# Reading an Interface: A Nanobody Against a DUF3331 Domain Protein

The target is a DUF3331 domain-containing protein from *Burkholderia stagnalis*, and the binder is a nanobody of 124 residues. The structures are computed, and so are the verdicts on binding: each reflects how a structure prediction model rated the modelled interface, and nothing was measured.

Target sequence: MLNFTESPIGDARRSTRKRADRVISPLRPQLFVTILEAGDDALLIRWVESGRCHYGEQRWRLRAAARPGRCAISGQPIAPGEPVFRPVLRPAPVNGDEMIRPASVPRAGVTRDPCGTG

Starting design: QVQLQESGGGLEQAGDSLRLSCAASGLIFSNGYDGWFRQAPGKEREFVAYILRRFRFTYYTNSVKGRFTISRDNAKNTVYLQMNSLKPEDTAVYYCARGDTYGAPTSPEGAAYWGQGTQVTVSS

Co-folded model of the target and the binder:
Amino acid sequence: MLNFTESPIGDARRSTRKRADRVISPLRPQLFVTILEAGDDALLIRWVESGRCHYGEQRWRLRAAARPGRCAISGQPIAPGEPVFRPVLRPAPVNGDEMIRPASVPRAGVTRDPCGTG
Amino acid sequence: QVQLQESGGGLEQAGDSLRLSCAASGLIFSNGYDGWFRQAPGKEREFVAYILRRFRFTYYTNSVKGRFTISRDNAKNTVYLQMNSLKPEDTAVYYCARGDTYGAPTSPEGAAYWGQGTQVTVSS
């Protein structure tokens, strides 16, 4: 008599099908960045950089950039004073000086863009 | 076409408060910033504050930190600058600005749209 109709492997094990797309960083070919979550003032980042560091989940927060650099997602330049996401963990992680521009964070939803006169 | 209109400027005494408004007409990019700049007579236009649209983040030039607050009312498509503890050196024409992207929000060259300006004068 077969009394177990539910799979013991239920839906709790489907995390891989929901992962956000990883990005091969334009900064270095061995760097892969995934935005796991995007809130209104913080990101949860997966950072995989062979030969340097590996963070499965890392919280990044908005700060004014302290120095020039380039966005880890888009490669676009960053000047001091610009808004950037950066790691906030203490002590400083190996990637503590890395930055992500807010414009490089994919939108959670679609909003209407300016047309003005159309 | 986006049009920006500042209001709320005037003559104040040092120590007073004043709130500027920037009403926008037309549609806006959800992914950008709103900012305030000011220009005193004979000086270049300088950054005062910005607020990001999608993200909860504000930033201020050092001389106004703790005294000025930028905020936004999305329902009214309006950005505010609350100016407390005014000083004579705050005397300037204040311009609101809007950027379509987050690049260079502290630079006048980064803005896509400008208001016509509102005069703020602070006497000692």

Numbering simply counts along each chain.

## The starting design and how it sat

The binder's second loop, CDR2, did most of the work. Its Phe55 lay among the target's Asp40, Leu62, Phe85, Pro102 and Val105, with Leu52 and Phe57 close by on Leu62 and Pro83. Tyr50 hydrogen-bonded to the backbone of the target's Gly81, Arg54 to the backbone of Val105 and Pro106, and Arg56 formed a salt bridge with Asp40. From CDR1, Ser30 hydrogen-bonded to Arg107. From CDR3, Tyr102 covered Pro102 and Ala103, while Pro105 met Glu82 and Pro83.

Each variant below was built on the current lead, the best design up to that point.

## 1. Thr101 to Ile

Thr101 sits in CDR3 and had no lasting contact with the target. The edit replaced a small polar side chain with a greasy one.

The variant was predicted to impair binding, so the starting design remained the current lead. Ile101 did gain contact with the target's Pro102, but the whole binder settled in a different pose. The contacts alone don't explain the loss.

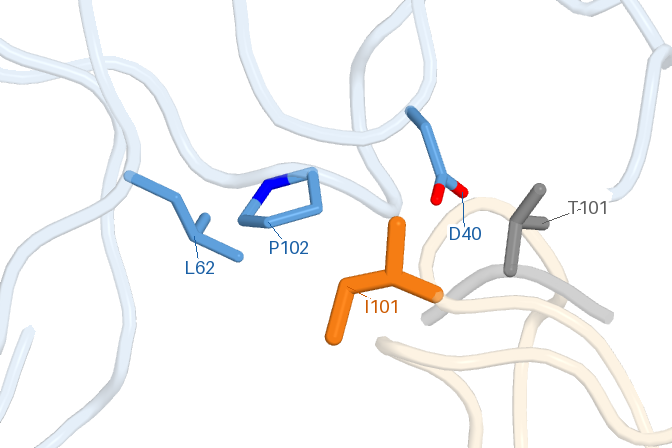
Close-up of Thr101 to Ile, with the old binder laid onto the new pose; old side chain gray, new one orange, target residues Asp40, Leu62 and Pro102 blue. These views use one predicted model apiece and draw its polar contacts as dashes; a bond that most other predictions lack is treated as absent in the text.

## 2. Leu27 to Ile and Leu52 to Ser

Leu27, in CDR1, only grazed the target's Gly116. Leu52, in CDR2, rested on Leu62, Pro83 and Pro102. One edit swapped similar greasy side chains; the other put a small polar one in a greasy setting.

Binding was predicted to be strongly impaired, and the lead stood. The model could not place this variant reliably, so its new contacts can't be read. Losing Leu52's greasy surface may have contributed, though the two edits were not separated.

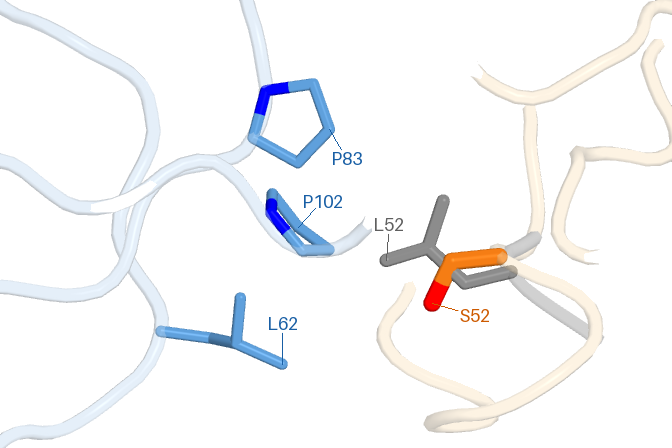
Close-up of Leu52 to Ser, with the variant laid onto the earlier design's pose, beside target residues Leu62, Pro83 and Pro102.

## 3. Tyr50 to Ser

Tyr50, in CDR2, hydrogen-bonded to the backbone of the target's Gly81 and lay against Pro83. Serine keeps a hydroxyl group but has no ring.

The edit was predicted to impair binding strongly and was not kept. Ser50 held no lasting contact with the target. The likely reason is size: serine is probably too short to replace what tyrosine did here.

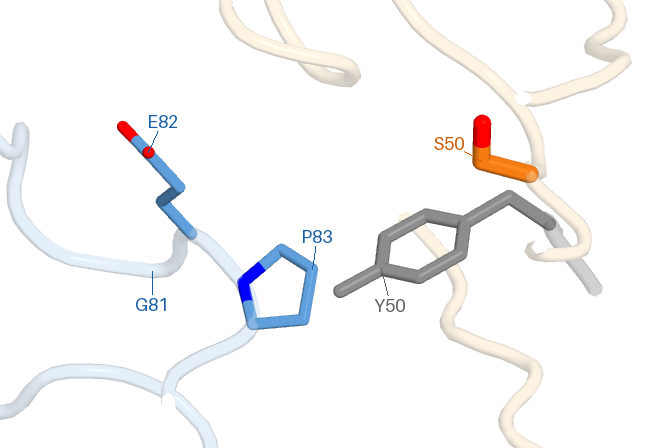
Close-up of Tyr50 to Ser beside target residues Gly81, Glu82 and Pro83.

## 4. Asn31 to Val and Phe55 to His

Asn31, in CDR1, brushed the target's Pro102, Ala103 and Arg107. Phe55, in CDR2, was surrounded by Asp40, Leu62, Phe85, Pro102 and Val105.

Together these edits were predicted to impair binding strongly, leaving the lead unchanged. His55 hydrogen-bonded to the backbone of Asp40 and touched Asp41 and Leu62, but no longer reached Phe85, Pro102 or Val105. Val31 made no lasting contact. The pose shifted, and Ser30 lost its hydrogen bond to Arg107. Histidine, more polar than phenylalanine, probably suits this greasy site less well, but the pair can't be split.

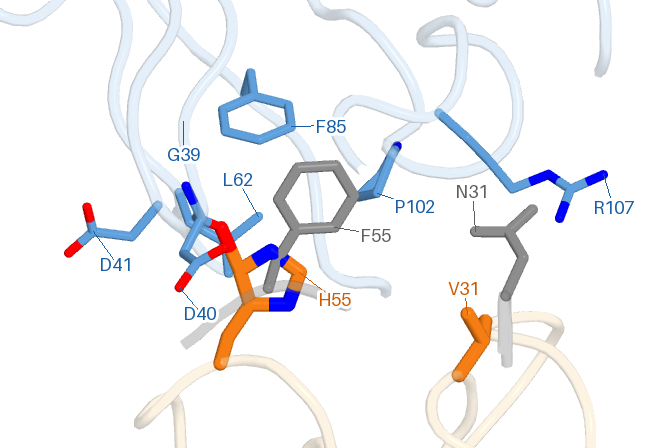
Close-up of Phe55 to His and Asn31 to Val, near target residues Asp40, Leu62, Phe85, Pro102 and Arg107.

## 5. Tyr50 to Arg

Position 50 again, still with its hydrogen bond to the backbone of Gly81 and its contact with Pro83. This edit offered a long, positively charged side chain in place of the aromatic one.

A strong impairment of binding was predicted, and Tyr50 stayed. The model gave no trustworthy placement, so the new contacts are unknown. Arginine has length but no aromatic ring, which may be what Pro83 favors.

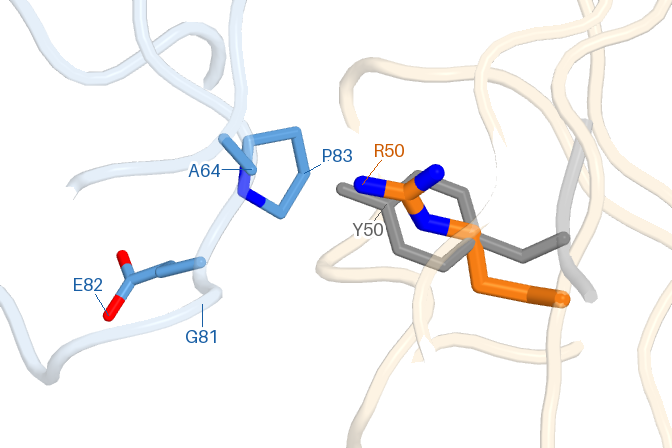
Close-up of Tyr50 to Arg beside target residues Ala64, Gly81, Glu82 and Pro83.

## 6. Leu27 to Glu and Tyr50 to Trp

Leu27 still merely grazed Gly116, and Tyr50 still held Gly81 and Pro83. Here position 50 kept an aromatic ring, while position 27 took on a negative charge.

The variant was predicted to impair binding, though less severely than the serine and arginine edits at position 50. It was not carried forward. Trp50 kept contact with Pro83 but lost the hydrogen bond to Gly81; Glu27 touched nothing steadily, and Ser30 let go of Arg107. An aromatic ring alone seems not to be enough at position 50, although Glu27 may share the blame.

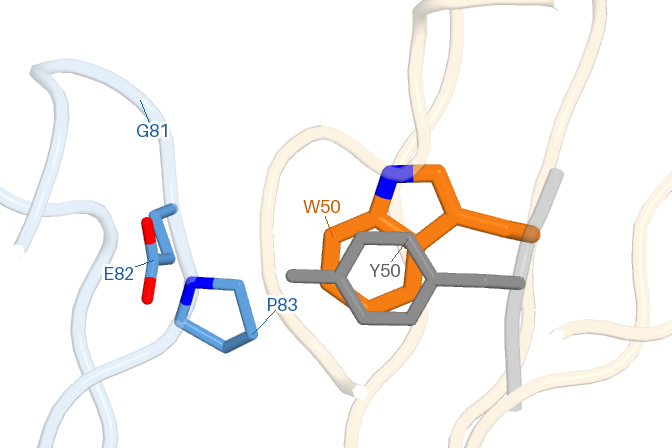
Close-up of Tyr50 to Trp beside target residues Gly81, Glu82 and Pro83.

## 7. Tyr102 to Ala

Tyr102, in CDR3, covered the target's Pro102 and Ala103. Alanine removes nearly all of that side chain.

This edit was predicted to improve binding, and the variant became the current lead. Ala102 still touched Pro102. The pose shifted: Phe57 gained contact with Ala64, while Ser30 lost its hydrogen bond to Arg107. A smaller residue may have let the binder settle better, though the contact changes are mixed.

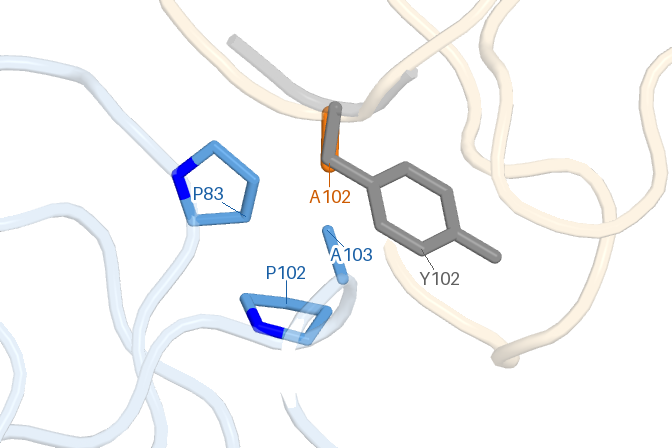
Close-up of Tyr102 to Ala beside target residues Pro83, Pro102 and Ala103.

## 8. Leu52 to Phe and Phe55 to Trp

In the new lead, Leu52 touched Pro83, and Phe55 kept its five neighbors. Both edits enlarged greasy side chains in CDR2.

Binding was predicted to be strongly impaired, so neither edit was kept. Phe52 reached Pro83 and Pro102, and Trp55 kept all of Phe55's contacts while adding Leu43. Yet the pose shifted, costing Tyr50 its hydrogen bond to Gly81 and Phe57 its contact with Ala64. The added bulk probably disturbed the neighbors; which edit did more is unknown.

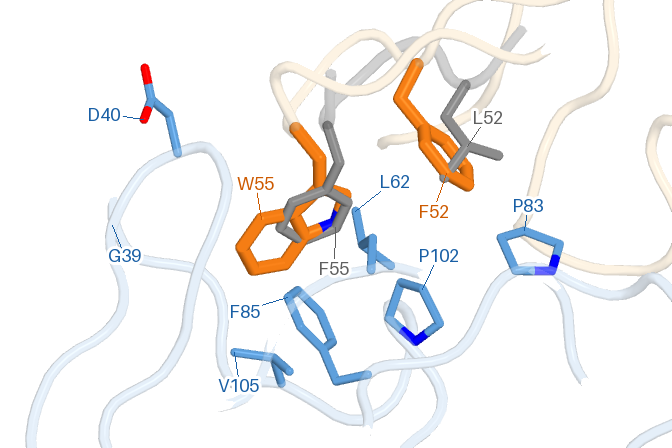
Close-up of Phe55 to Trp and Leu52 to Phe, near target residues Asp40, Leu62, Pro83, Phe85, Pro102 and Val105.

## 9. Arg56 to Thr

Arg56, in CDR2, formed salt bridges with the target's Asp40 and Asp41, and its backbone hydrogen-bonded to the backbone of Asp40. Threonine carries no charge.

Predicted binding was essentially unchanged, and the lead kept its arginine. Thr56 retained only the backbone hydrogen bond to Asp40. The salt bridges therefore seem to have added little to the predicted binding, perhaps because that backbone link was enough.

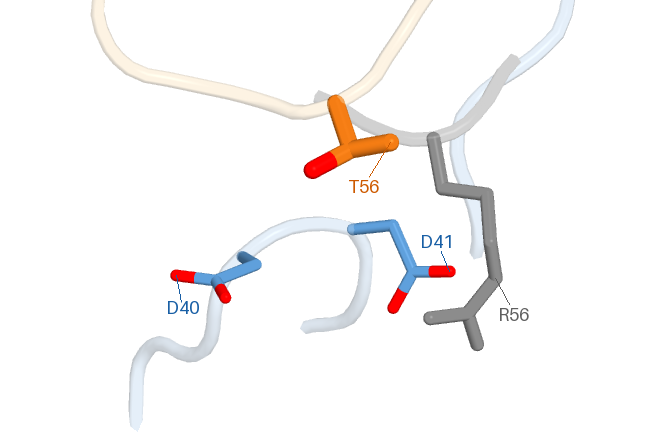
Close-up of Arg56 to Thr beside target residues Asp40 and Asp41.

## 10. Asn31 to Asp and Ala104 to Ser

Asn31 brushed the target's Pro102 and Ala103. Ala104, in CDR3, made a backbone hydrogen bond to Glu82. The edits brought a negative charge to position 31 and a hydroxyl group to position 104.

The pair was predicted to improve binding and was carried forward as the new lead. Ser104 hydrogen-bonded to Glu82 and lay against it, while Asp31 came just within reach of Arg107. The pose shifted, and Pro105 lost its contact with Glu82. Both new side chains plausibly suit their polar or charged neighbors, but their shares of the gain were not separated.

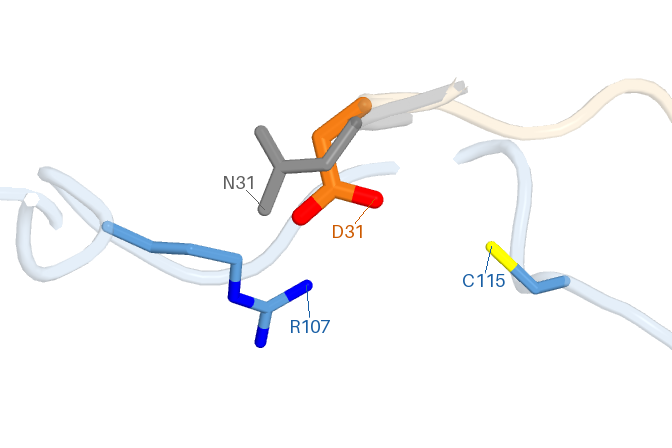
Close-up of Asn31 to Asp, with the old binder laid onto the new pose, near target residues Arg107 and Cys115.

## 11. Tyr50 to Asp and Phe55 to Met

Tyr50 held Gly81 and Pro83 as before, and Phe55 sat among its usual greasy neighbors. One edit placed a short, charged side chain at 50; the other kept position 55 greasy but without a ring.

This variant was predicted to impair binding strongly, and the lead stood. No dependable placement emerged, so the new contacts can't be described. Aspartate, like serine, is too short to stand in for tyrosine, but the methionine may also have hurt.

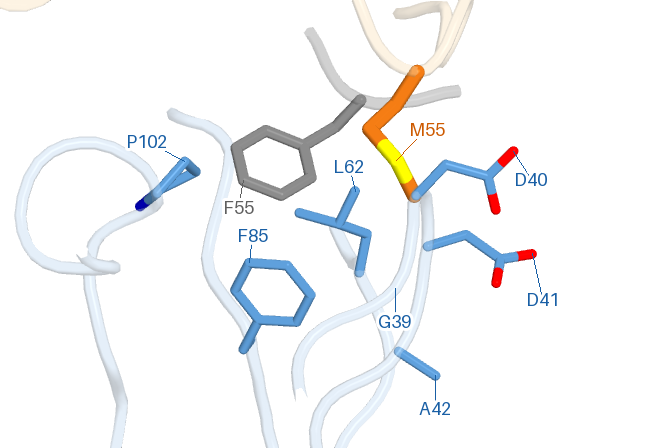
Close-up of Phe55 to Met, with the variant laid onto the earlier design's pose, near target residues Asp40, Asp41, Leu62, Phe85 and Pro102.

## 12. Thr101 to Ile and Gly103 to Ala

The isoleucine edit returned, now on a lead with a changed CDR3. There, Thr101 made a backbone hydrogen bond to the target's Arg101 and touched Ala103. Gly103 had no lasting contact.

The pair was predicted to improve binding and became the new lead. Ile101 lay against Pro102 and Ala103, Ala102 made a backbone hydrogen bond to Arg101, and Arg54 added a hydrogen bond to the backbone of Pro102. Ala103 still touched nothing steadily. Greasy Ile101 plausibly suits Pro102 and Ala103, but since the same edit alone did worse on the starting design, its surroundings or its partner seem to matter.

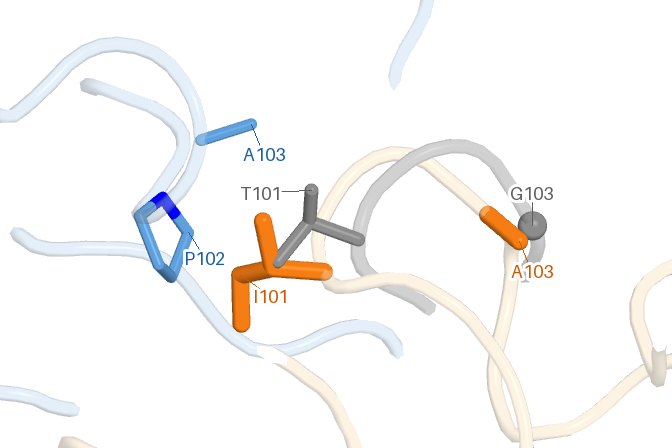
Close-up of Thr101 to Ile and Gly103 to Ala beside target residues Pro102 and Ala103.

## 13. Ala102 to Tyr and Ala103 to Arg

Ala102 made its backbone hydrogen bond to Arg101, and Ala103 remained without contact. The first edit restored the starting design's tyrosine; the second introduced a long, positive side chain.

Impaired binding was predicted, and both alanines stayed. Tyr102 kept the backbone hydrogen bond and reached Ala103 and Arg112 of the target. Arg103 grazed the target's Arg101, where like charges may have been unfavorable. The two effects can't be told apart.

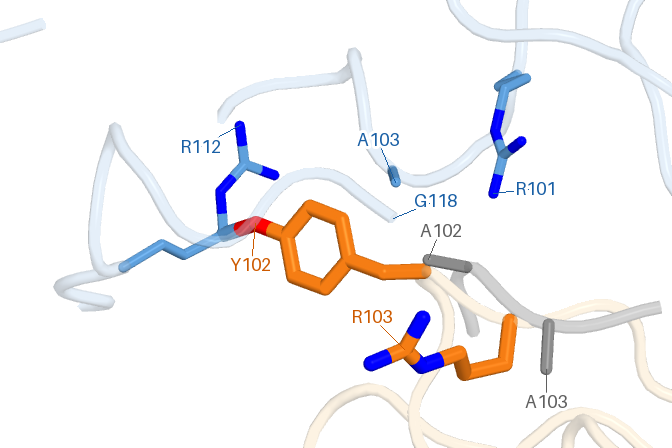
Close-up of Ala102 to Tyr and Ala103 to Arg near target residues Arg101, Ala103 and Arg112.

## 14. Arg54 to Phe and Phe55 to Arg

Arg54 hydrogen-bonded to the backbone of Pro102, Val105 and Pro106 and lay against Arg107 despite the like charge. Phe55 filled its greasy site. The edits effectively swapped the two residues.

The swap was predicted to impair binding and was dropped. Phe54 still touched Arg107, and Arg55 hydrogen-bonded to the backbone of Asp40, Pro102 and Val105. But the pose shifted, and Arg56 lost both its links to Asp40. A charged side chain among greasy neighbors is a likely weakness, though either edit could be responsible.

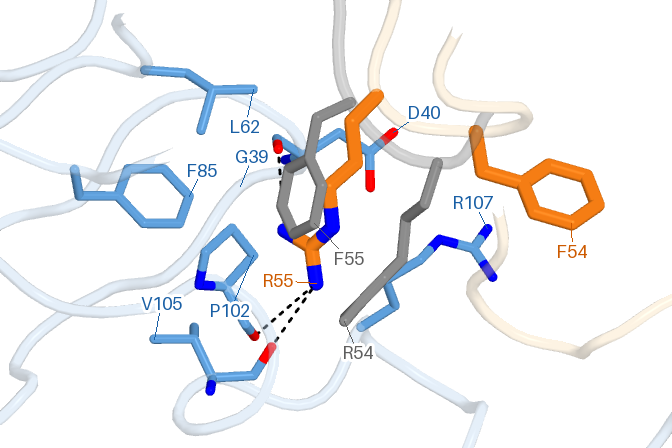
Close-up of Phe55 to Arg and Arg54 to Phe, near target residues Asp40, Leu62, Phe85, Pro102, Val105 and Arg107.

## 15. Arg54 to Lys

Arg54 still had its three backbone partners and its contact with Arg107. Lysine preserves the positive charge but offers fewer hydrogen-bonding groups.

Binding was predicted to be strongly impaired, so arginine remained. Lys54 made none of those hydrogen bonds and was left near the like-charged Arg107. Ser30 also lost Arg107, and Arg56 lost its salt bridge. The hydrogen bonds, rather than the charge, were probably what counted.

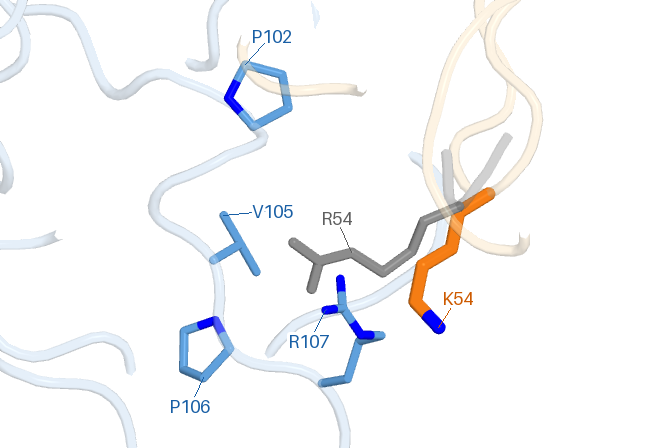
Close-up of Arg54 to Lys near target residues Pro102, Val105, Pro106 and Arg107.

## 16. Phe57 to Trp and Tyr59 to Glu

Phe57, in CDR2, touched the target's Leu62, Arg63, Ala64 and Pro83. Tyr59 lay against Ala64 and Gly81. One edit enlarged an aromatic side chain; the other replaced one with a negative charge.

A strong impairment was predicted, and the lead was unchanged. Trp57 kept only Pro83, and Glu59 held nothing steadily. The pose shifted, and Tyr50 lost both its contacts. A charged residue probably fits poorly against Ala64 and Gly81, but the tryptophan may have done as much harm.

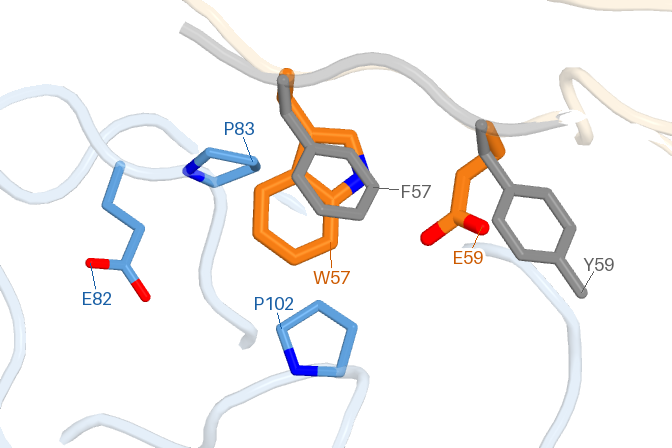
Close-up of Phe57 to Trp and Tyr59 to Glu, with the old binder laid onto the new pose, near target residues Glu82, Pro83 and Pro102.

## 17. Asp31 to Gly and Tyr59 to Val

By now Asp31 lay against the target's Arg107, and Tyr59 still touched Ala64 and Gly81. The edits removed a charge and an aromatic ring.

The variant was predicted to impair binding and was not adopted. Gly31 only skimmed Arg107, Val59 kept Ala64 but lost Gly81, and Arg54 gave up its hydrogen bond to Pro102. Valine's smaller size probably explains the lost contact at 59, yet the loss of Asp31's charge could matter too.

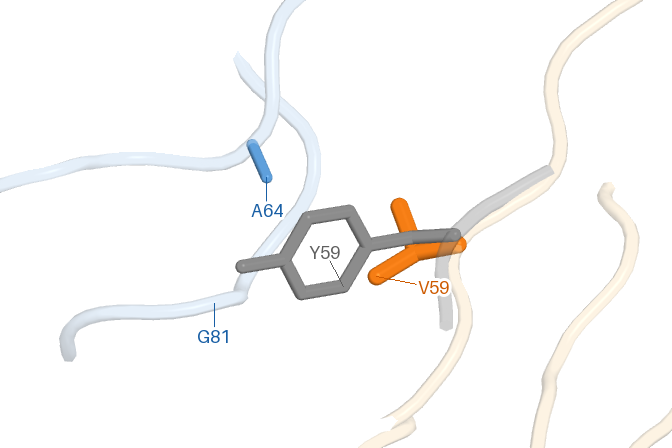
Close-up of Tyr59 to Val beside target residues Ala64 and Gly81.

## The final design

The best design was the variant from section 12. It differed from the start by Asn31 to Asp, Thr101 to Ile, Tyr102 to Ala, Gly103 to Ala and Ala104 to Ser. Its predicted binding was far better than the starting design's, and the model was confident in its interface.

Final design: QVQLQESGGGLEQAGDSLRLSCAASGLIFSDGYDGWFRQAPGKEREFVAYILRRFRFTYYTNSVKGRFTISRDNAKNTVYLQMNSLKPEDTAVYYCARGDIAASPTSPEGAAYWGQGTQVTVSS

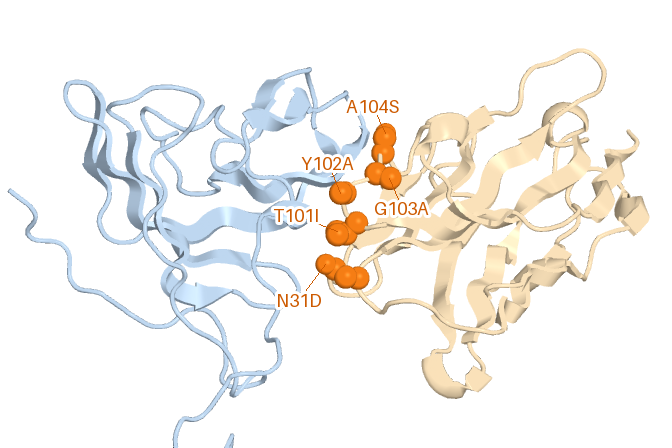
The whole final complex, target pale blue and binder pale orange, with the side chains that differ from the start as orange spheres.

## What this target wants from a binder

The predictions favor a CDR2 that stays largely as it began. Position 50 wants tyrosine, which pairs a ring against Pro83 with a hydrogen bond to the backbone of Gly81; serine and arginine each failed there on their own. Position 54 wants arginine for its hydrogen bonds to the loop around Pro102, Val105 and Pro106, and lysine alone was a poor substitute.

Position 55 appears to want phenylalanine among Leu62, Phe85, Pro102 and Val105. Histidine, tryptophan, methionine and arginine all did worse, but always alongside another edit. The same caution applies to keeping Leu52, Phe57 and Tyr59. Arg56 looks optional, since threonine did about as well.

In CDR3, a small residue at 102 was favored, as alanine showed by itself. Isoleucine at 101 and serine at 104 belong to the best design, facing Pro102 with Ala103 and Glu82 respectively, but neither was shown to help alone. In CDR1, aspartate at 31 makes sense opposite Arg107, with the same reservation.

The things to avoid are short or charged replacements for Tyr50, polar or oversized side chains in the greasy CDR2 sites, and, more tentatively, extra positive charge near Arg101. A new contact is also no guarantee: several variants gained one and were still predicted to bind less well.